# Editing a minibinder against a PilZ domain-containing protein

The target is a PilZ domain-containing protein from Planctomycetota, possibly just one domain of it.

Target sequence: MEHQSREQQAQQALHEHCRAKASDARLRHGMLIDYPAMLKILDDRTIVRYPCGLRFDATPLRKGEFACLEPLGEHPGTGFCLFVHPHFQDQPDLLPLLIAYYIPSINYGDVAGHIEAEIFGSTLLGLEREHYYETLCAAADSLPG

Starting binder, 63 residues: NEALYVNERAKPAADILASLDDSDGELLAILRALVEIYRENGPPLQPNPVTREGLREIARRRQ

The two are predicted to dock like this:
Amino acid sequence: MEHQSREQQAQQALHEHCRAKASDARLRHGMLIDYPAMLKILDDRTIVRYPCGLRFDATPLRKGEFACLEPLGEHPGTGFCLFVHPHFQDQPDLLPLLIAYYIPSINYGDVAGHIEAEIFGSTLLGLEREHYYETLCAAADSLPG
Amino acid sequence: NEALYVNERAKPAADILASLDDSDGELLAILRALVEIYRENGPPLQPNPVTREGLREIARRRQ
């Protein structure tokens, strides 16, 4: 019998929670998540626990970032703003992939890292996890600078 | 190191945990466990996946 650490067990439960939320979103909003569907998902509190606005603005971004998530206040109920680099504003096919990446940070806070983001985003969008990751890499590489 | 960061842009999970109620039972259990573990050890440095350096670090960790 294999003994997983308490940390590994909690992380695995978090990953399952991410998959369940992504699967619920597909049931509620369709199997093909385009940009309009992604905006509806951001307003669905059963999927995205707290309010999240979306702005195309590079000012809050660090060098090389394609987006960043900013809390609007101390209580998570005050909401978040996802700032997406304006480079992507005219590329709506990429926007669901970029936006989905940040949903676990909204729901789970700082215990959600890149693994949770990849699990949620790839499950939501029906992509192989490695393909989702490679597309995010290509997006980051496309930024000027 | 630009490839690694503490995720200071995310809410502390303890703040999320404080906002949950009994109907969130599964999530409550998950966040209690992780918040306690990371309270003892500090939050991990994480690759910054949205920069070239962070993506390189993620690729290295997948090996």
């Amino acid at each position: 019998m294999e003994h997983q650490s308490r940390e590994q067990q909690a992380q695995q439960a978090l990953h399952e929670h991410c998959r369940a939320k992504a699967s619920d979103a597909r049931l509620r909003h369709g199997m093909l998540i385009d940009y309009p569907a992604m905006l509806k998902i951001l307003d669905d509190r059963t999927i995205v626990r707290y309010p999240c606005g979306l702005r195309f603005d590079a000012t809050p971004l660090r060098k090389g970032e394609f987006a960043c998530l900013e809390p609007l206040g101390e209580h998570p109920g005050t909401g978040f703003c996802l700032f997406v680099h304006p480079h992507f504003q005219d590329q709506p096919d990429l926007l669901p992939l970029l936006i989905a990446y940040y949903i676990p940070s909204i729901n789970y806070g700082d215990v959600a890292g890149h693994i949770e983001a990849e699990i949620f985003g790839s499950t939501l969008l029906g992509l192989e996890r490695e393909h989702y990751y490679e597309t995010l890499c290509a997006a980051a590489d496309s930024l000027p600078g | 190191n630009e490839a690694l960061y503490v995720n200071e842009r995310a809410k502390p999970a303890a703040d999320i945990l404080a906002s949950l109620d009994d109907s969130d039972g599964e999530l409550l259990a998950i966040l209690r466990a992780l918040v306690e573990i990371y309270r003892e050890n500090g939050p991990p440095l994480q690759p910054n996946p949205v920069t070239r350096e962070g993506l390189r670090e993620i690729a290295r960790r997948r090996q």

The binder has three helices and long loops. Its opening loop and first helix lie by target P76 and D110. Its second helix rests I30 and L34 against the target helix carrying L14. The next loop crosses target E65 and F66, and the third helix meets target Y133.

All structures and binding outcomes here are computed, not measured. Each trial edits the parent, meaning the best design so far.

## 1. K11E+D24H+L34R+A59L

Binder K11 lies against target P71, E74, P76 and F80, and D24 forms a salt bridge with target R49. L34 packs on target A10, L14 and V111, while A59 grazes target Y133.

Is there a binding penalty? Yes, a large predicted one, and no reliable pose emerges. Charge on a hydrophobic patch or a lost salt bridge could be responsible, but the edits cannot be separated.

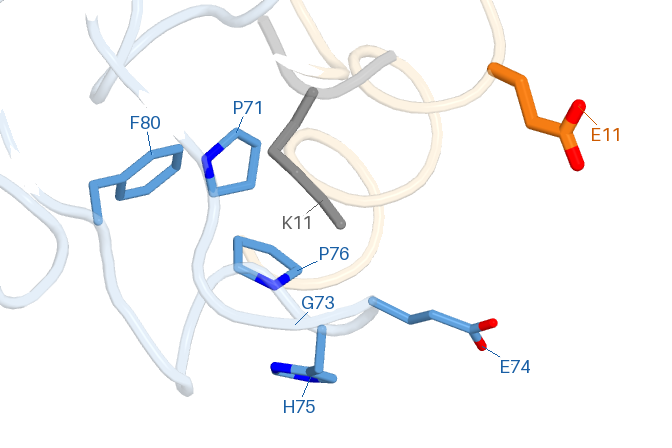
K11E laid onto the parent's pose near target P71, E74 and F80, with the old side chain gray, the new one orange and target residues blue. The close-ups each come from a single predicted structure, whose polar contacts are dashed; the text follows the consensus of the predictions, so the two can differ.

## 2. I30S

Binder I30 nestles against target A13, L14 and H17.

Is I30S neutral for binding? No, it is predicted to be very detrimental, leaving the binder's placement uncertain. Small, polar serine probably cannot cover the surface that isoleucine buries.

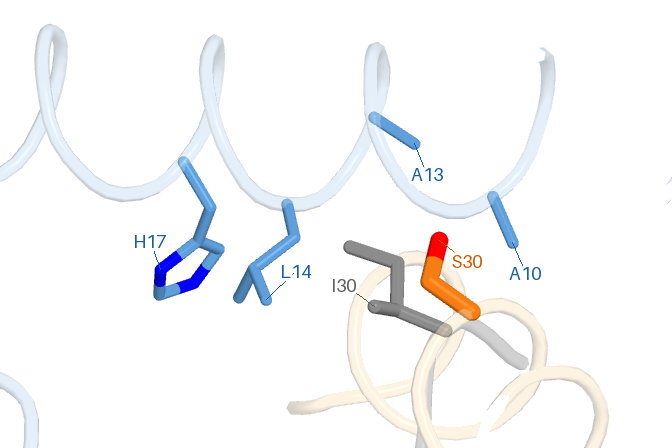
I30S beside target A13, L14 and H17.

## 3. L34E

Binder L34 covers the nonpolar side chains of target A10, L14 and V111.

Does L34E sacrifice binding strength? Yes, predicted strength falls sharply, with no dependable pose. This patch likely cannot repay the cost of stripping water from a charged group.

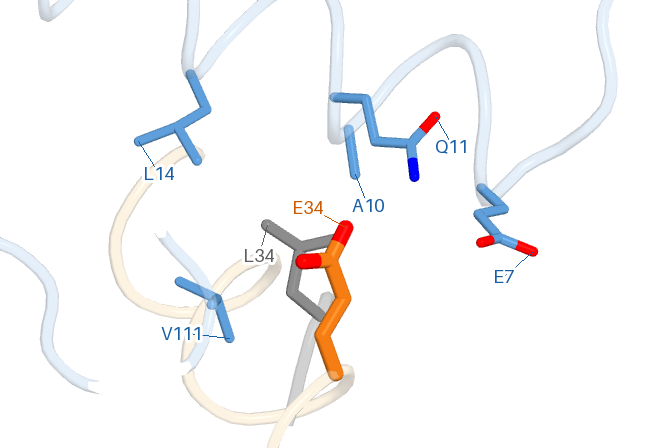
L34E laid onto the parent's pose near target A10, L14 and V111.

## 4. D15G+D24Y+L34K+R52L

Binder D15 brushes target E74 and P76, and L34 sits on the patch around target L14. D24 and R52 form salt bridges with target R49 and D141, respectively.

What do these edits do to affinity? They lower it greatly in the prediction, and the pose is unresolved. Charge at position 34 is again a suspect, though the salt-bridging side chains go too.

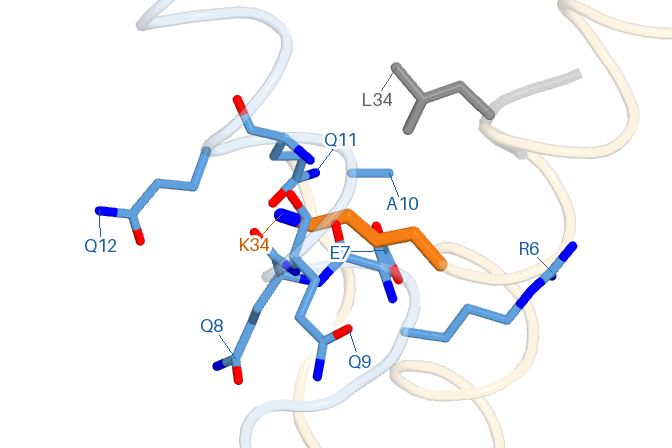
L34K laid onto the parent's pose near target E7, A10 and Q11.

## 5. V50T

Binder V50, in a loop, rests on target E65 and F66.

Any binding penalty from V50T? None; the prediction is a bonus, and this variant becomes the parent. T50 keeps those contacts, reaches target Y102 and makes a backbone hydrogen bond with target F66. Threonine is about valine's size but carries a hydroxyl, which may suit this partly polar spot and let the loop settle.

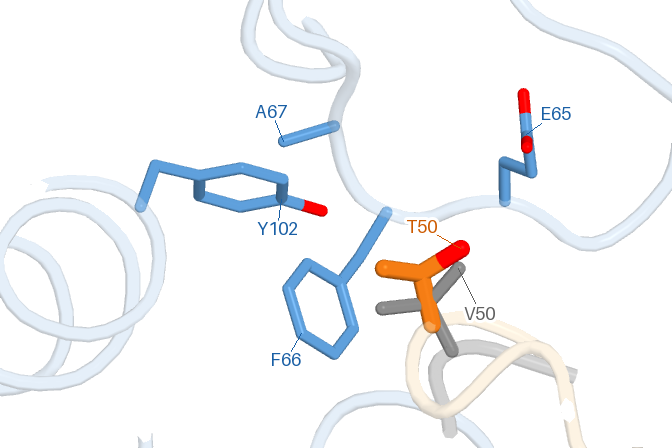
V50T beside target E65, F66 and Y102.

## 6. L34I+I37F

Binder L34 touches target A10, L14 and V111, and I37 leans on target R6 and E7.

Is this pair a neutral change? No, it is predicted to be detrimental. I34 loses target L14, F37 trades target R6 for H3, and binder Y38 loses its hydrogen bonds to target E7 and Q11. Both replacements are hydrophobic, so shape is the likelier problem.

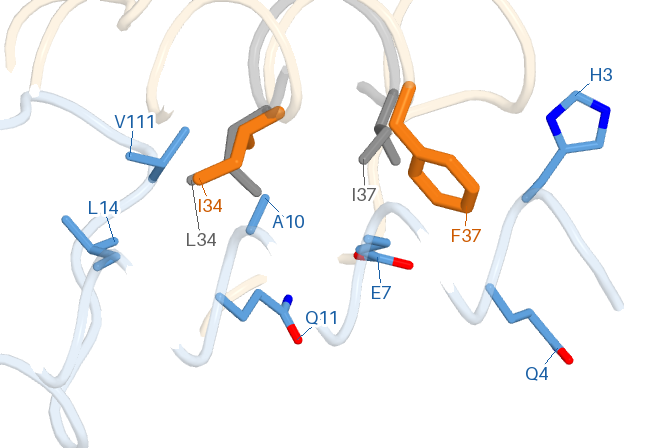
L34I+I37F near target H3, E7, A10, L14 and V111.

## 7. D15T

Binder D15, in the first helix, only skims target E74 and P76.

Does D15T give up binding strength? Yes, modelled strength drops. T15 packs on target P76, and binder R52 gains a hydrogen bond to the backbone of target L143, so the contacts do not explain the loss.

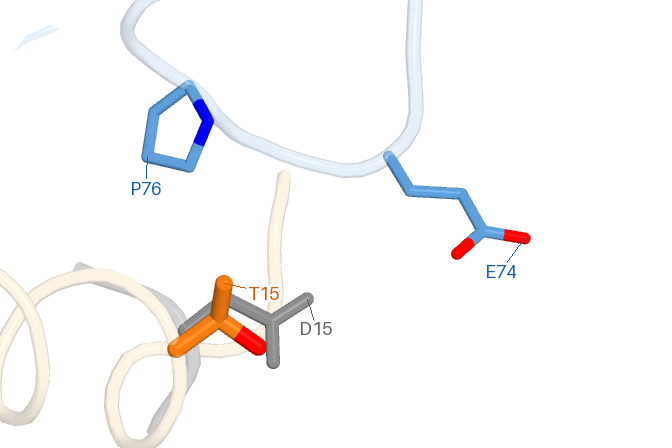
D15T beside target E74 and P76.

## 8. L31T+L55F

Binder L31 scarcely reaches target Y108 and V111. L55 packs on target Y133 and C137.

How does affinity respond? It is predicted to fall steeply. T31 has no lasting target contact, while F55 adds target F66, Y101 and L136. The ring may displace its neighbours, or threonine may weaken the second helix; either way, a wider reach does not guarantee a better design.

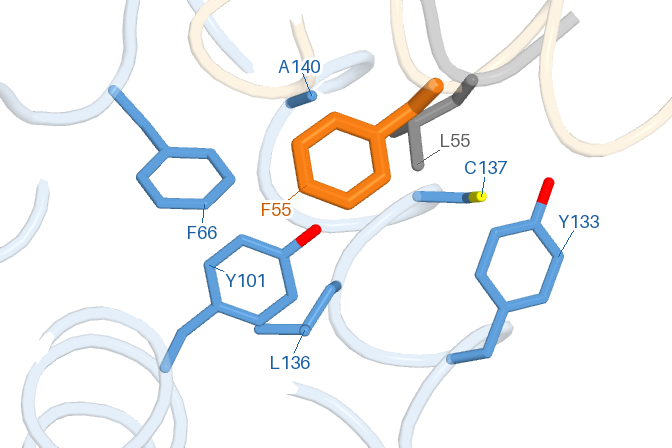
L55F among target F66, Y101, Y133, L136 and C137.

## 9. L4Y+A10S+S19V+I37Y

Binder L4 has no persistent target contact. A10 touches target D110, S19 hydrogen-bonds to target Y50, and I37 meets target R6 and E7.

Do these edits carry a binding penalty? Yes, a heavy computed one. Y4 stays free, S10 barely meets target D110, and Y37 keeps only target E7. V19 touches target P76 but has no hydroxyl for the bond to Y50. These losses may add up.

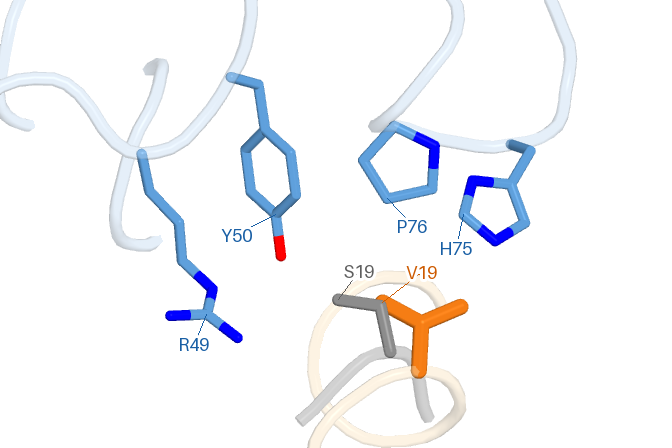
S19V near target Y50, H75 and P76.

## 10. S19D

Binder S19 hydrogen-bonds to target Y50.

Is S19D neutral as far as binding goes? Yes, about neutral in the prediction, so the parent stays. D19 keeps that bond and touches target H75. Aspartate can accept a hydrogen bond from tyrosine, which probably lets it stand in for serine.

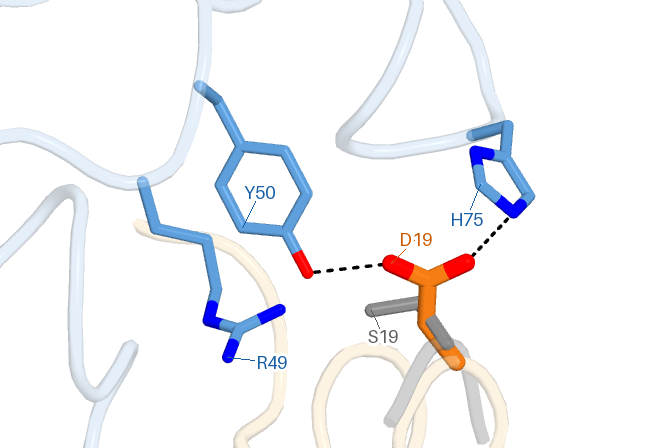
S19D near target R49, Y50 and H75.

## 11. V6T+K11I+Q46L+N48M

Binder V6 holds no steady contact. K11 packs on target P71 and F80 and hydrogen-bonds to the backbone of target G73 and E74. Q46 touches target G113, and N48 hydrogen-bonds to target E65.

Is binding strength sacrificed? No, predicted strength improves, and all these edits carry forward. T6 grazes target R62 and E65. I11 gives up lysine's side-chain bonds but keeps the packing. L46 finds target V111, and M48 spreads across target Y101, Y102, G113 and A117. Added hydrophobic burial is a plausible cause, though no edit is isolated.

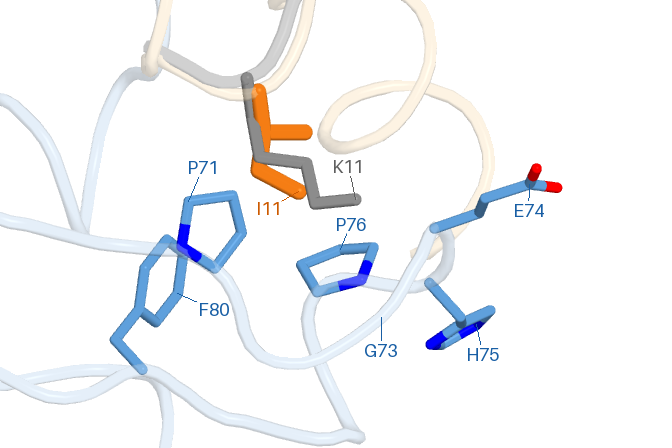
K11I near target P71, G73, E74 and F80.

## 12. T6E+A10N+I11N+T50M

Binder T6 lightly meets target R62 and E65, A10 touches target D110, and I11 covers target P71 and F80. In this parent, T50 also hydrogen-bonds to target E65.

What happens to affinity? Predicted affinity drops a long way. E6, N10 and N11 all lack stable target contacts, and M50 keeps its packing but loses the bond to target E65. The more polar opening loop may prefer water to the target.

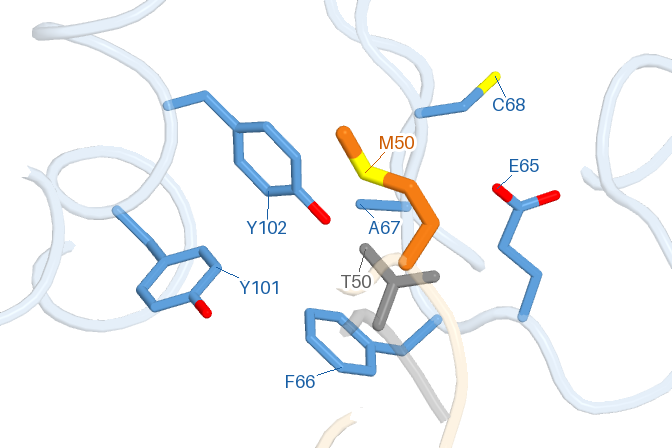
T50M beside target E65, F66 and Y102.

## 13. A10S+S19T+M48D+L55S

Binder A10 meets target D110, and S19 bonds to target Y50. M48 lies on target Y101 and Y102, and L55 on target F66, Y133 and C137.

Any cost to binding? Yes, a penalty is predicted. S10 and T19 retain their partners, but D48 and S55 come away from the target. Shortening these hydrophobic side chains and making them polar probably leaves the aromatic surfaces uncovered.

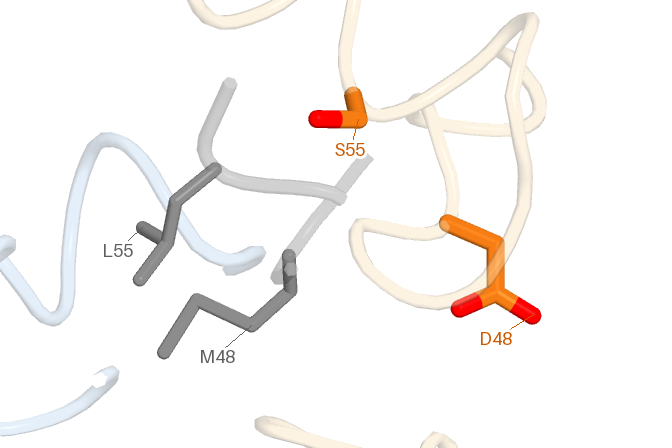
L55S and M48D, with the old binder laid onto the new pose and no target residue close enough to draw.

## 14. D15S+I16V+T50I+R62Y

Binder D15 brushes target E74 and P76, and I16 packs on target Y50, P76 and Y108. T50 bonds to target E65 and F66, while R62 forms a salt bridge with target E118.

Is this set neutral for binding? No, it is computed to be strongly detrimental. S15 remains marginal, V16 keeps only target Y50, and I50 loses threonine's hydrogen bonds. Y62 replaces the salt bridge with hydrogen bonds to target E118 and R129. The damage may be spread across several sites.

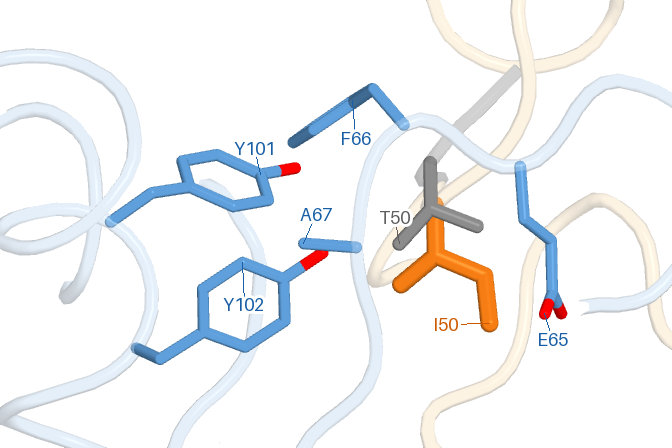
T50I beside target E65, F66 and Y102.

## 15. A10P+D15T

Binder A10 rests on target D110, and D15 is at the fringe of target E74 and P76.

Does this pair sacrifice strength? No, strength is predicted to improve, making this the new parent. P10 keeps target D110, T15 touches target H75, and binder I11 gains target P76. Proline may stiffen the loop in a useful shape. D15T alone hurt an earlier parent, but A10P is never tried alone, so the credit stays with the pair.

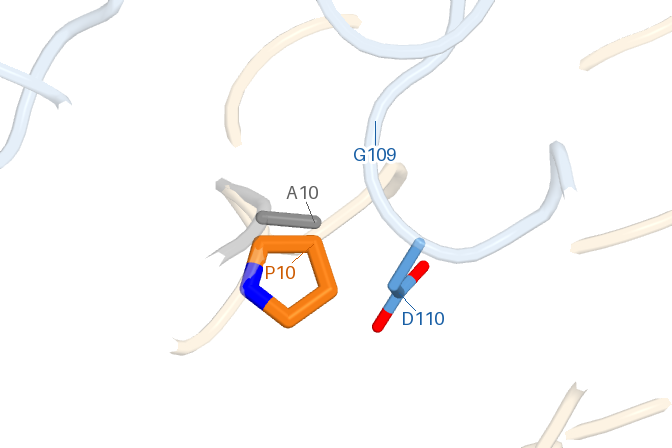
A10P beside target G109 and D110.

## 16. E26K

Binder E26 makes only glancing contact with target H17.

What does E26K do to affinity? Nothing meaningful; predicted affinity holds steady, and the parent is kept. K26 has no regular target contact, so the charge reversal is probably absorbed by the surrounding water.

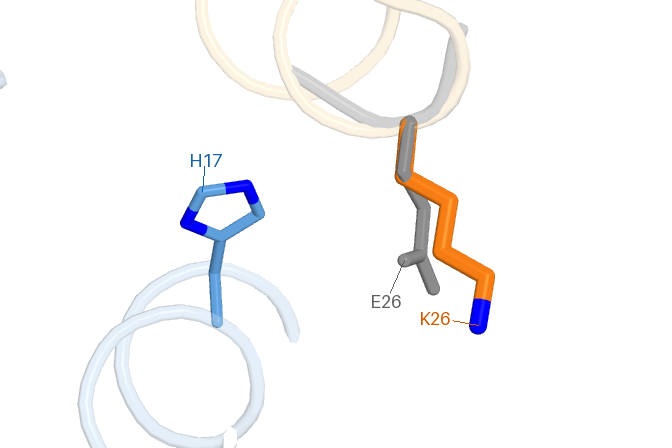
E26K near target H17.

## 17. I37D+P49V

Binder I37 packs on target R6 and E7. P49 touches target H114 and makes a backbone hydrogen bond to target Y101.

Any binding penalty here? Yes, the prediction shows one. V49 keeps proline's contacts, while D37 loses target R6 and brings negative charge close to target E7. Repulsion is a likely contributor, though a loop without its proline may also be looser.

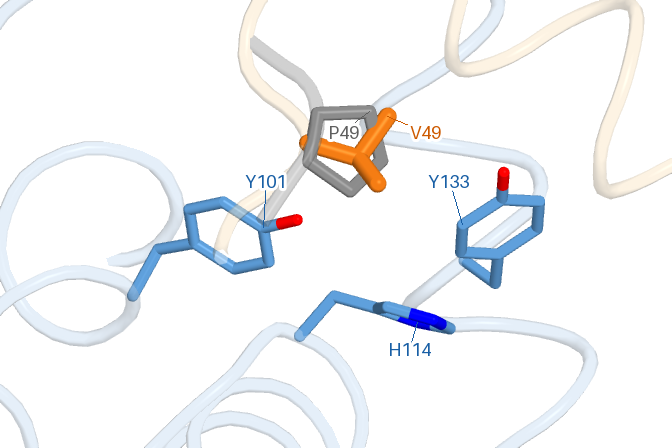
P49V near target Y101, H114 and Y133.

## The best design and what this target wants

The best design comes from trial 15 and carries V6T+A10P+K11I+D15T+Q46L+N48M+V50T. It is predicted to bind far better than the start, with a confidently modelled interface.

Final sequence: NEALYTNERPIPAATILASLDDSDGELLAILRALVEIYRENGPPLLPMPTTREGLREIARRRQ

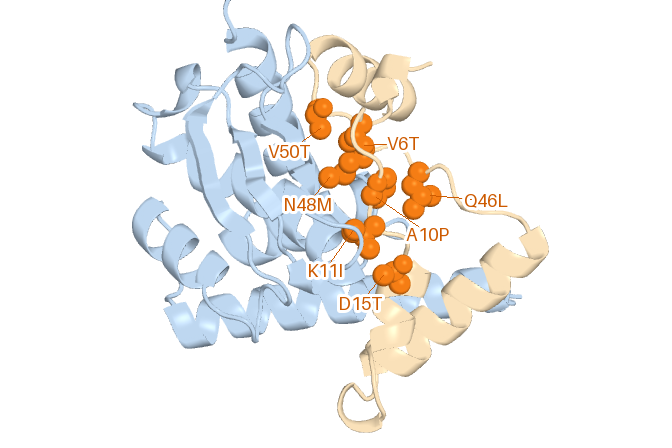
The whole final complex, with the target pale blue, the binder pale orange and side chains that differ from the start as orange spheres.

The predictions favor hydrophobic side chains at binder positions 30 and 34, covering the patch around target L14, and a small polar threonine at 50, beside target E65 and F66. These have the clearest support, from single edits.

Combined edits suggest keeping I11 on target P71 and F80, I16 on target Y108, M48 on target Y101 and Y102, and L55 on target Y133 and C137, with proline at binder position 10. The preferred design also retains salt bridges from binder D24, R52 and R62 to target R49, D141 and E118, respectively. Binder position 19 tolerates aspartate, and 26 tolerates lysine.

The predictions argue against charge at binder position 34, small polar residues at 30 and, less certainly, at 48 and 55, and an acid at 37 facing target E7. Extra bulk also calls for caution: every variant with an aromatic ring at 37 or 55 fares worse, though always alongside other edits.